# Fitting a nanobody to the strand and helix of an acetyltransferase

A lone tyrosine is the only aromatic residue in the patch we are exploring on an N-acetyltransferase from Paenibacillaceae. It sits on a β-strand, in a site that also takes in a second strand, an acidic loop and a helix carrying both greasy and charged side chains.

The target sequence: MNGNGNEDEVRSGSGSADDIVAEKQGNGYVLKGPEGQAGEITYRPADAATWILDHTYVDPRYRGGNLAKRLLNLVVGEARAKGIKIIPACSYALAQFRRNAEYADVWKQ

The starting binder, a 124-residue nanobody: QVQLVESGGGSVQAGGSLRLSCAASGSFSDFLATAWFRQAPGKGREGVAVIYDNTEYADAVKGRFTISQDNAKNTLYLQMNSLKPEDTAMYYCAASTRISLNGNLYGIDNANYWGQGTQVTVSS

Computed backbone of the complex, before any changes:
Amino acid sequence: MNGNGNEDEVRSGSGSADDIVAEKQGNGYVLKGPEGQAGEITYRPADAATWILDHTYVDPRYRGGNLAKRLLNLVVGEARAKGIKIIPACSYALAQFRRNAEYADVWKQ
Amino acid sequence: QVQLVESGGGSVQAGGSLRLSCAASGSFSDFLATAWFRQAPGKGREGVAVIYDNTEYADAVKGRFTISQDNAKNTLYLQMNSLKPEDTAMYYCAASTRISLNGNLYGIDNANYWGQGTQVTVSS
């Protein structure tokens, strides 16, 4: 095995394979890629201080890229900024709240 | 179309303070990210502070500048303390309903909405 050197390396990874843009949309966020919507997360108000997070989805083409967690963190960040607690009513969010103590401050049990 | 209008710029001696404000025609709570940028003479535009899922600052202003957002007054602020001559620049408010996930942490430089800027001049 000999180093011919890699060739280079250089830059097939430039800019990554897909440009994914997150966008706030109503009560939630969408992810958009070059070929359309890649995921979404939604919540609805239960009362003035509580949201029910009821839907999280990532298109299978993008799974493994941590996008669902990034969507969850957008909702959690907005809730913290607004003084809101979250009821995690979808399976992904509930699992994340159970696994990660970092969400305890926003979890309405 | 959202419009952003900055105010609070001016001239101040080194060591002084200024507070910049940015009023929006839409609600700031509807933006995914808000930020202050600046552009010094002869230089490119650079990020100063951003509110996204957390708050981040350029290294040159950490500990001296504070970004905050008052959703009740619909205003973004930049409190600027211990000002130095190298802080002299045109300061721009930016807001976006979108942000690139594949960009850097200040990936709001392609923001939807920008103000016209307010000048800050810090003299020795």

Every structure and outcome here comes from a computer prediction, and none is a lab measurement. Numbering runs sequentially along each chain, with no antibody scheme.

At the outset, the nanobody's CDR3 loop lies along the target strand, with backbone hydrogen bonds to target Ile20, Ala22 and Lys24. CDR1 and CDR2 reach the helix, and CDR1 also meets that tyrosine, target Tyr29. Mutations are always in the nanobody, and each mutant is compared with the baseline, the best design so far.

## 1. Briefly: p.Leu32Gly and predicted binding?

Impairs it, severely. The binder's Leu32, in CDR1, rests against target Ala22, Tyr29 and Leu74, spanning strands and helix. With glycine there, the complex has no reliable placement. Removing the side chain probably leaves a hydrophobic patch uncovered.

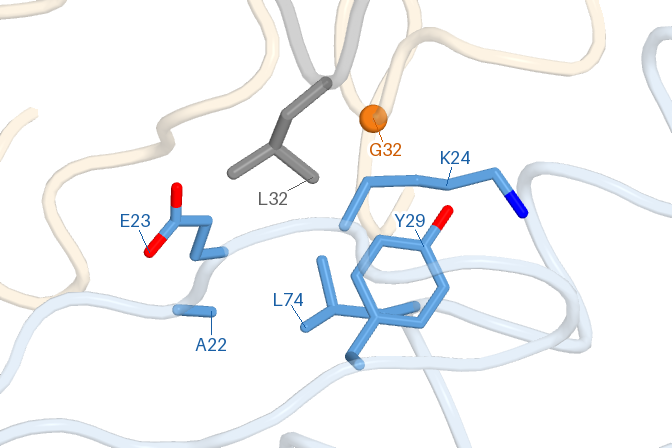
The p.Leu32Gly site near target Ala22, Tyr29 and Leu74, with the old side chain in gray, the new residue in orange and the target in blue. These views use one predicted model apiece and draw its polar contacts as dashes; some don't hold up in repeat predictions, and the text doesn't count them.

## 2. What's the effect of p.Arg98Leu on predicted binding?

Negative, and strongly so. In CDR3, Arg98 lies across target Val21 and Glu23, and the leucine mutant finds no convincing fit. Arginine's long stem and positive tip plausibly suit a greasy residue beside an acidic one, although no salt bridge is modelled.

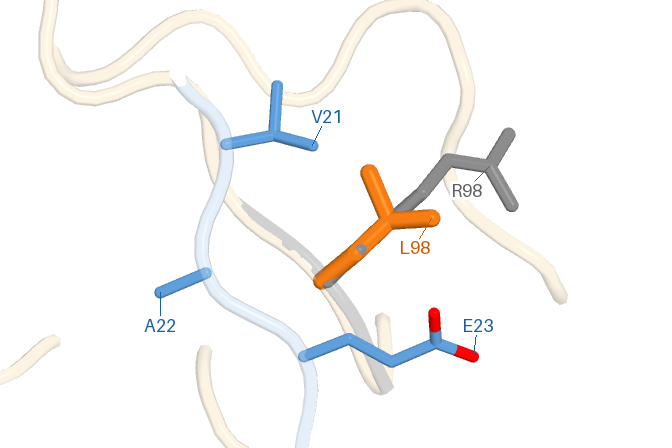
The p.Arg98Leu site beside target Val21, Ala22 and Glu23.

## 3. How's predicted binding affected by p.Glu56Asp?

It isn't, really. Neither acid at this CDR2 position keeps up a contact with the target, so shortening the side chain while keeping its charge presumably disturbs little. The baseline retains Glu56.

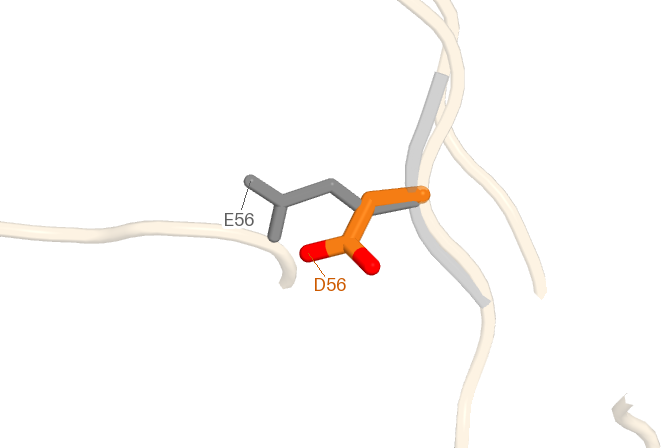
The p.Glu56Asp site, with the old binder overlaid on the new pose and no target residue near enough to draw.

## 4. In short, what does p.Tyr52Glu do to modelled binding?

Impairs it badly. The CDR2 residue Tyr52 leans on Leu74 of the target helix, and with glutamate the docking becomes uncertain. A shorter, negatively charged side chain is likely a poor cover for that leucine, and it adds a second acid right beside the binder's Asp53.

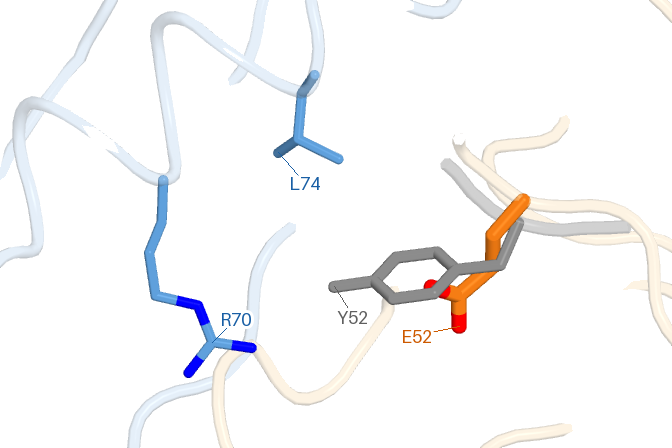
The p.Tyr52Glu mutant overlaid on the baseline pose, near target Arg70 and Leu74.

## 5. What effect is p.Asn102Ser expected to have on binding?

Neutral. Asn102, in CDR3, hydrogen-bonds to the backbone of Asp18 in the target's acidic loop. Serine gives up the bond but still touches Asp18, which suggests that either small polar residue will serve. Asparagine stays.

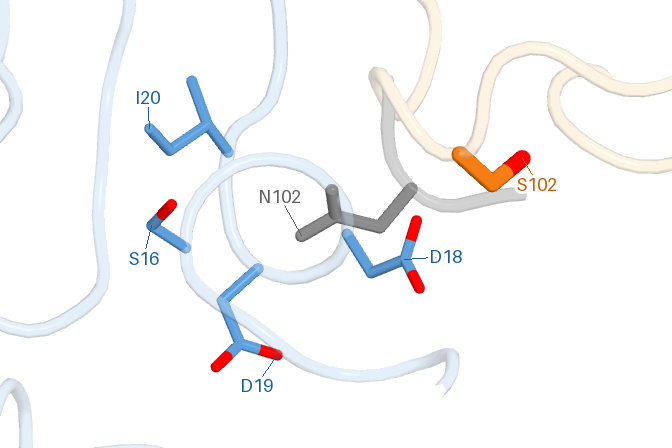
The p.Asn102Ser site beside target Ser16, Asp18, Asp19 and Ile20.

## 6. How is computed binding affected by p.Leu32Gln?

Very negatively. Glutamine is close to leucine in size, yet the contacts with target Ala22, Tyr29 and Leu74 give way to an unresolved interface. Filling the space is apparently not enough, and a polar amide seems out of place on this greasy surface.

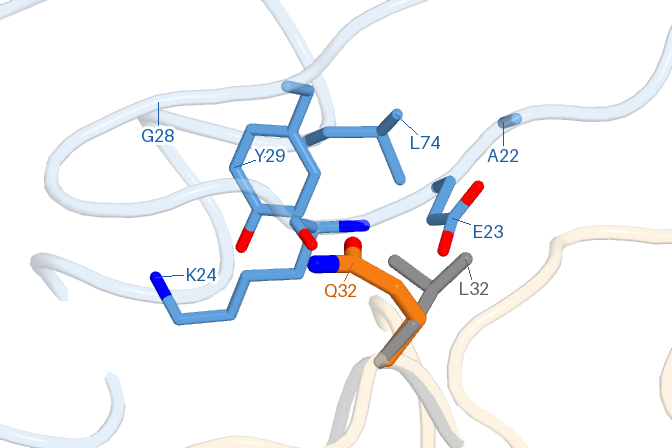
The p.Leu32Gln mutant overlaid on the baseline pose, with target residues including Ala22, Tyr29 and Leu74.

## 7. Briefly: p.Tyr52Arg and expected binding?

No real effect. Tyrosine's contact with target Leu74 goes, and the new arginine sits near target Arg70, positive beside positive. The contacts don't explain why this is tolerated. Position 52 evidently can accept a charged residue, but nothing is gained, and the baseline keeps tyrosine.

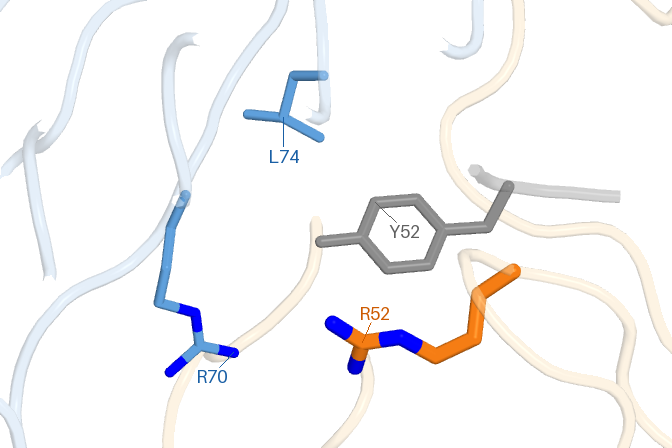
The p.Tyr52Arg site with target Arg70 and Leu74.

## 8. What's the predicted effect of p.Thr97Pro on binding?

Sharply negative. Thr97 anchors one end of the CDR3 pairing through a backbone hydrogen bond with target Lys24, and the proline mutant has no dependable binding geometry. Proline lacks a backbone NH and restricts the chain, so it may well spoil the shape that pairing requires.

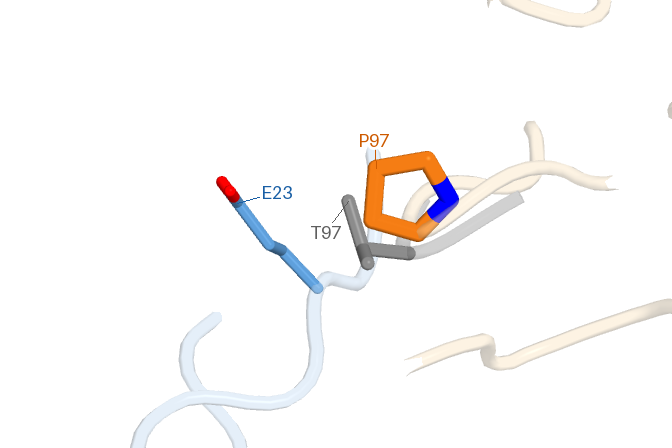
The p.Thr97Pro site next to target Glu23.

## 9. How does predicted binding respond to p.Leu101Glu?

Very badly. Leu101 in CDR3 bonds backbone to backbone with target Ile20, and its backbone also accepts a hydrogen bond from target Arg70. It nestles against both residues and target Ala22. Glutamate leaves no trustworthy arrangement. Even with an arginine nearby, putting a charge into this largely hydrophobic nook is probably too costly.

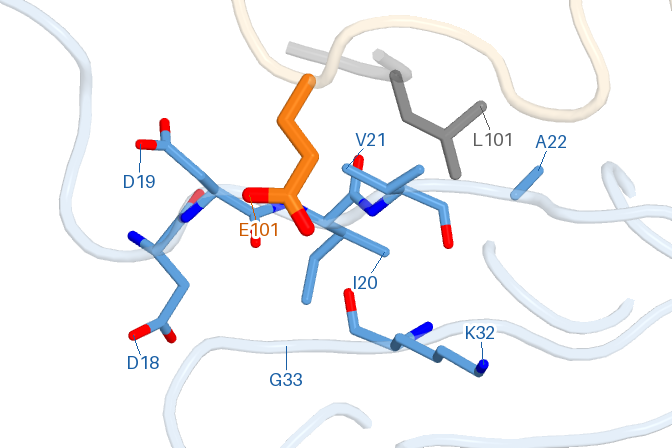
The p.Leu101Glu mutant overlaid on the baseline pose, near the target stretch from Asp18 to Ala22, plus Lys32 and Gly33.

## 10. The short version: p.Asp30Leu and modelled binding?

Impairs it. Asp30 in CDR1 only grazes target Lys24, yet the leucine mutant fails to settle into a clear position. So faint a contact hardly accounts for the loss. The acid may complement nearby lysines or help shape its own loop.

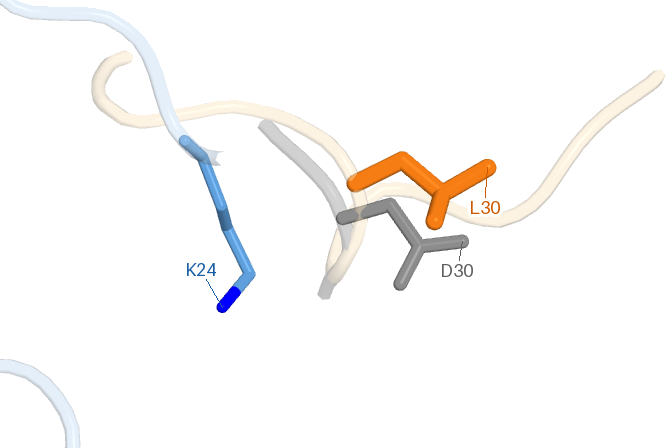
The p.Asp30Leu mutant overlaid on the baseline pose, near target Lys24.

## 11. What's the effect of p.Leu32His on computed binding?

Strongly negative. Histidine puts a flat, polar ring where leucine meets target Ala22, Tyr29 and Leu74, and no credible complex emerges. Taken with glycine and glutamine, this suggests that the position needs both bulk and hydrophobic character.

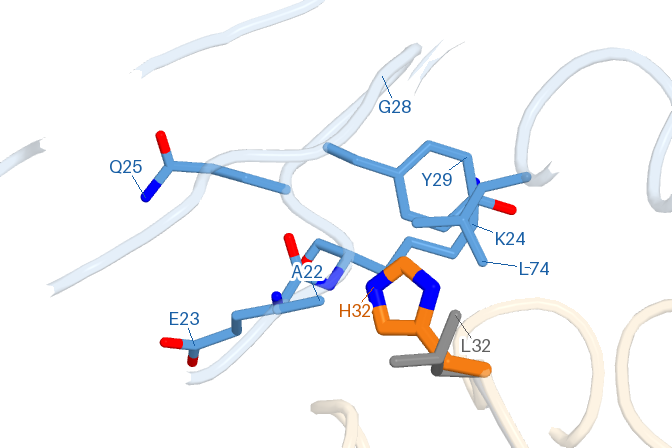
The p.Leu32His mutant overlaid on the baseline pose, with target residues including Ala22, Tyr29 and Leu74.

## 12. How's predicted binding affected by p.Thr97Asp?

Negatively, by a wide margin. Aspartate could in principle keep threonine's backbone bond to target Lys24, but the nanobody's placement becomes doubtful. Its charge may clash with nearby target Glu23. Alternatively, both aspartate and proline may lack the preference for an extended strand that branched threonine brings.

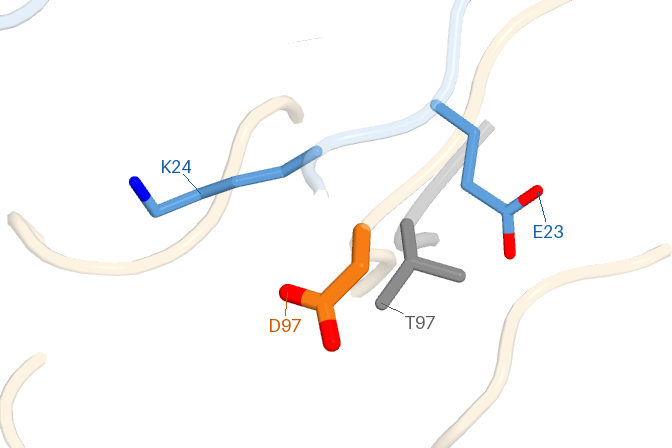
The p.Thr97Asp site beside target Glu23 and Lys24.

## 13. Briefly: p.Tyr52Phe and predicted binding?

Improves it. Phenylalanine keeps the ring against target Leu74 and drops only the hydroxyl. Elsewhere, binder Leu32 picks up a contact with target Glu23, and binder Ile99 with target Ala22. The hydroxyl has no modelled bond to the target, so shedding it may let the surfaces settle closer. This mutant becomes the baseline.

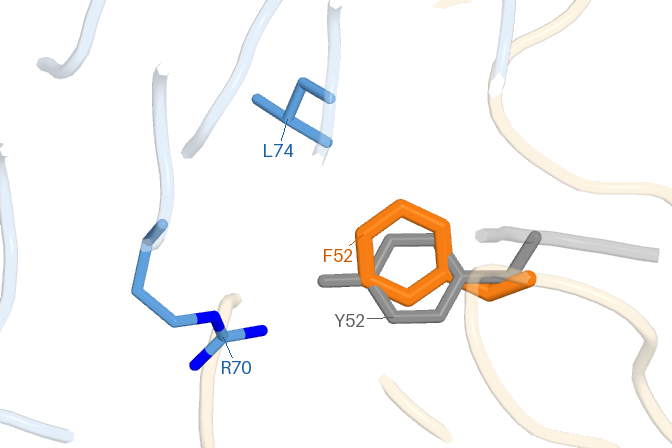
The p.Tyr52Phe site with target Arg70 and Leu74.

## 14. What's the effect of p.Ala111Leu on expected binding?

Negative. Neither residue at this CDR3 position makes lasting contact with the target. Binder Leu32 gains contact with target Leu74, but the backbone bond from binder Thr97 to target Lys24 disappears, as does the side-chain contact of binder Ile99 with target Ala22. The extra bulk may nudge CDR3 out of line.

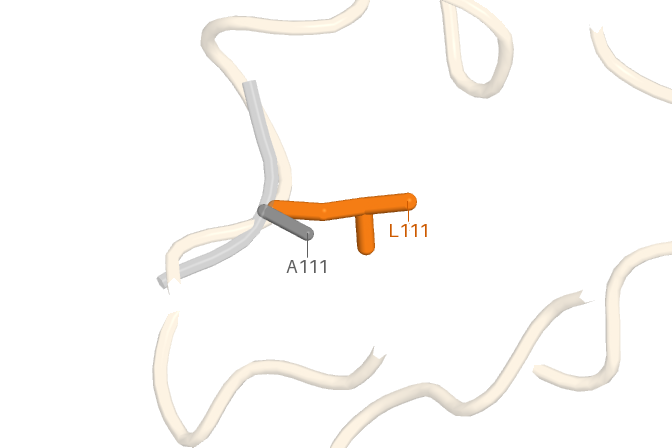
The p.Ala111Leu site, with the old binder overlaid on the new pose and no target residue in drawing range.

## 15. How is modelled binding affected by p.Phe28Leu?

Hardly at all. This CDR1 residue has no consistent hold on the target in either form. Binder Leu32 and Leu101 gain contacts with target Leu74 and Leu31 respectively, while binder Ile99 stops leaning on target Ala22. These shifts appear to balance, and Phe28 stays.

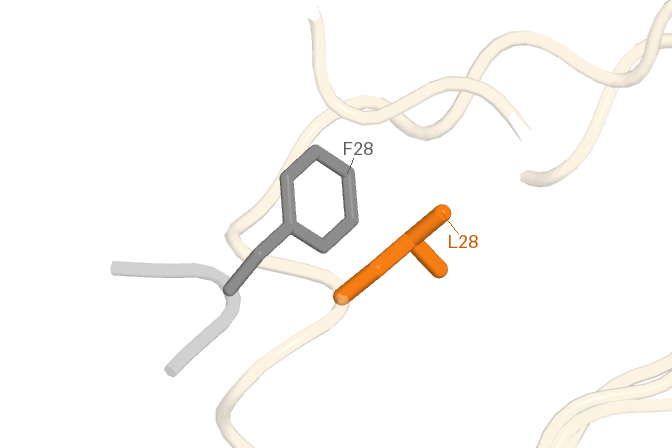
The p.Phe28Leu site, with no target residue close enough to show.

## 16. In brief, what does p.Ser100Leu do to predicted binding?

Improves it. Ser100 in CDR3 just brushes target Asp18, Ile20 and Val21, whereas leucine rests against target Asp19. Binder Asn102 also gains a hydrogen bond to target Arg70, though binder Ile99 loses its side-chain contact with target Ala22. The larger residue probably fills spare room and helps seat the loop. Leu100 joins Phe52 in the baseline.

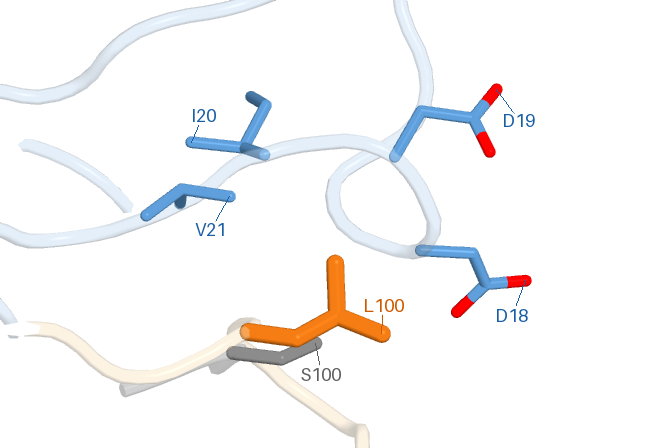
The p.Ser100Leu site beside target Asp18, Asp19, Ile20 and Val21.

## 17. What's the effect of p.Asp53Phe on predicted binding?

Heavily negative. Asp53 in CDR2 forms a salt bridge with target Arg70. Phenylalanine instead lies along target Leu74, Gly77 and Glu78. Binder Ile99 regains its contact with target Ala22, and binder Asp30 no longer sits near the like charge of target Glu78. Those apparent gains seem a poor trade for the salt bridge.

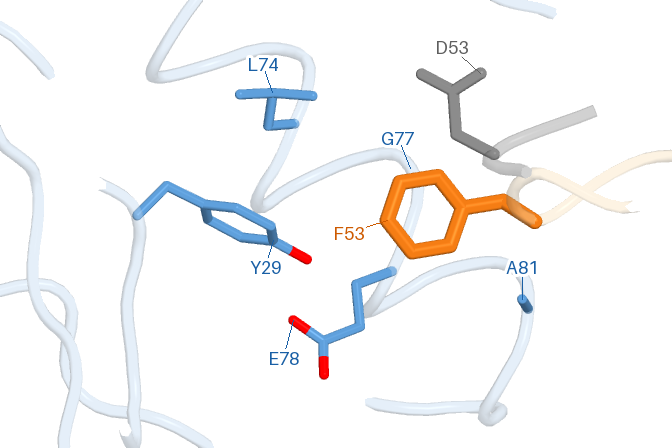
The p.Asp53Phe site, with the old binder overlaid on the new pose, near target Tyr29, Leu74, Gly77, Glu78 and Ala81.

## 18. How's computed binding affected by p.Gly107Arg?

Negatively. Gly107 in CDR3 stays clear of the target, but arginine brings a positive charge close to target Arg70, and binder Asp53 loses its salt bridge to that residue. Since arginine is tolerated at position 52 in an earlier baseline, the broken bridge may matter more than like charges alone.

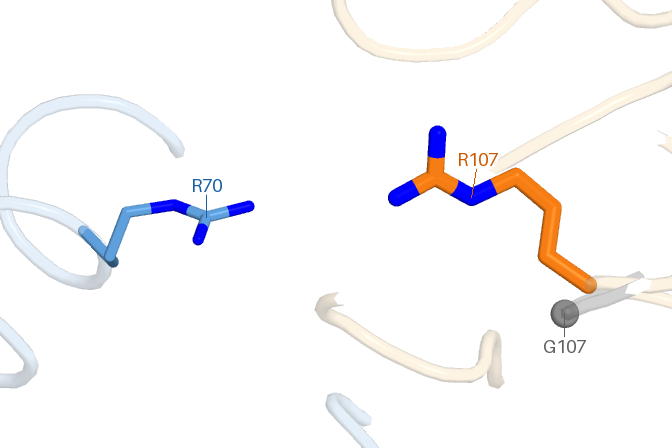
The p.Gly107Arg site near target Arg70.

## 19. Briefly: p.Phe52Leu and expected binding?

Impairs it. Leucine still touches target Leu74, binder Ile99 recovers its contact with target Ala22, and binder Asp30 moves clear of target Glu78. However, the salt bridge between binder Asp53 and target Arg70 is lost. Greasiness alone seems insufficient, and the larger ring may help hold its neighbor in place.

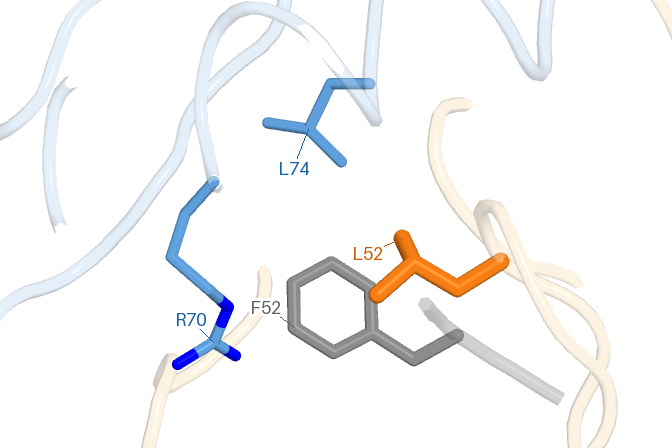
The p.Phe52Leu site with target Arg70 and Leu74.

## The resulting design

The best design is p.Tyr52Phe/p.Ser100Leu, with a confidently modelled interface and predicted binding far better than at the start.

Its sequence: QVQLVESGGGSVQAGGSLRLSCAASGSFSDFLATAWFRQAPGKGREGVAVIFDNTEYADAVKGRFTISQDNAKNTLYLQMNSLKPEDTAMYYCAASTRILLNGNLYGIDNANYWGQGTQVTVSS

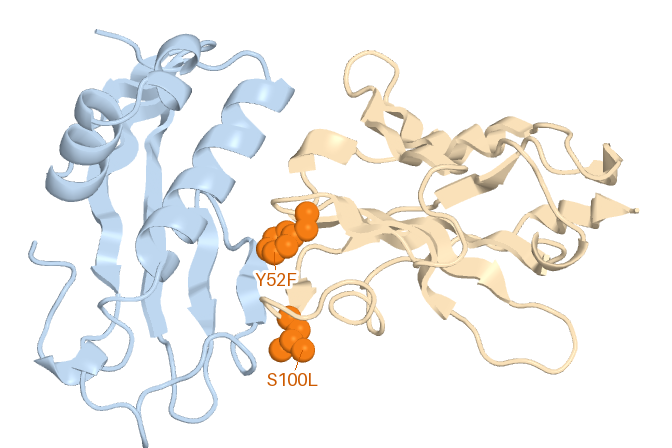
The whole final complex, with the target in pale blue, the binder in pale orange and the side chains changed by p.Tyr52Phe/p.Ser100Leu as orange spheres.

## What this target wants

The predictions favor a CDR3 that pairs with the target strand, with binder Thr97, Ile99 and Leu101 bonding through their backbones to target Lys24, Ala22 and Ile20. Along this stretch they favor threonine at 97, a long positive side chain at 98 over target Glu23, and leucines at 100 and 101. Either of two small polar residues, asparagine or serine, is tolerated at 102.

Toward the helix, the preference is for hydrophobic cover of target Leu74, supplied by binder Leu32, which also meets target Ala22 and Tyr29, and by a plain aromatic ring at 52. Acids complete the fit: binder Asp53 pairs with target Arg70, and binder Asp30 with target Lys82, despite the nearby target Glu78.

The predictions argue against glycine or polar residues at binder position 32, proline at 97, acids at 52, 97 or 101, and hydrophobic replacements for Asp30, Asp53 or Arg98. They also disfavor leucine at 52 or 111 and arginine at 107. Each of those three changes costs a salt bridge or backbone bond made by a different residue, so a mutation is best judged by what it does to the whole interface.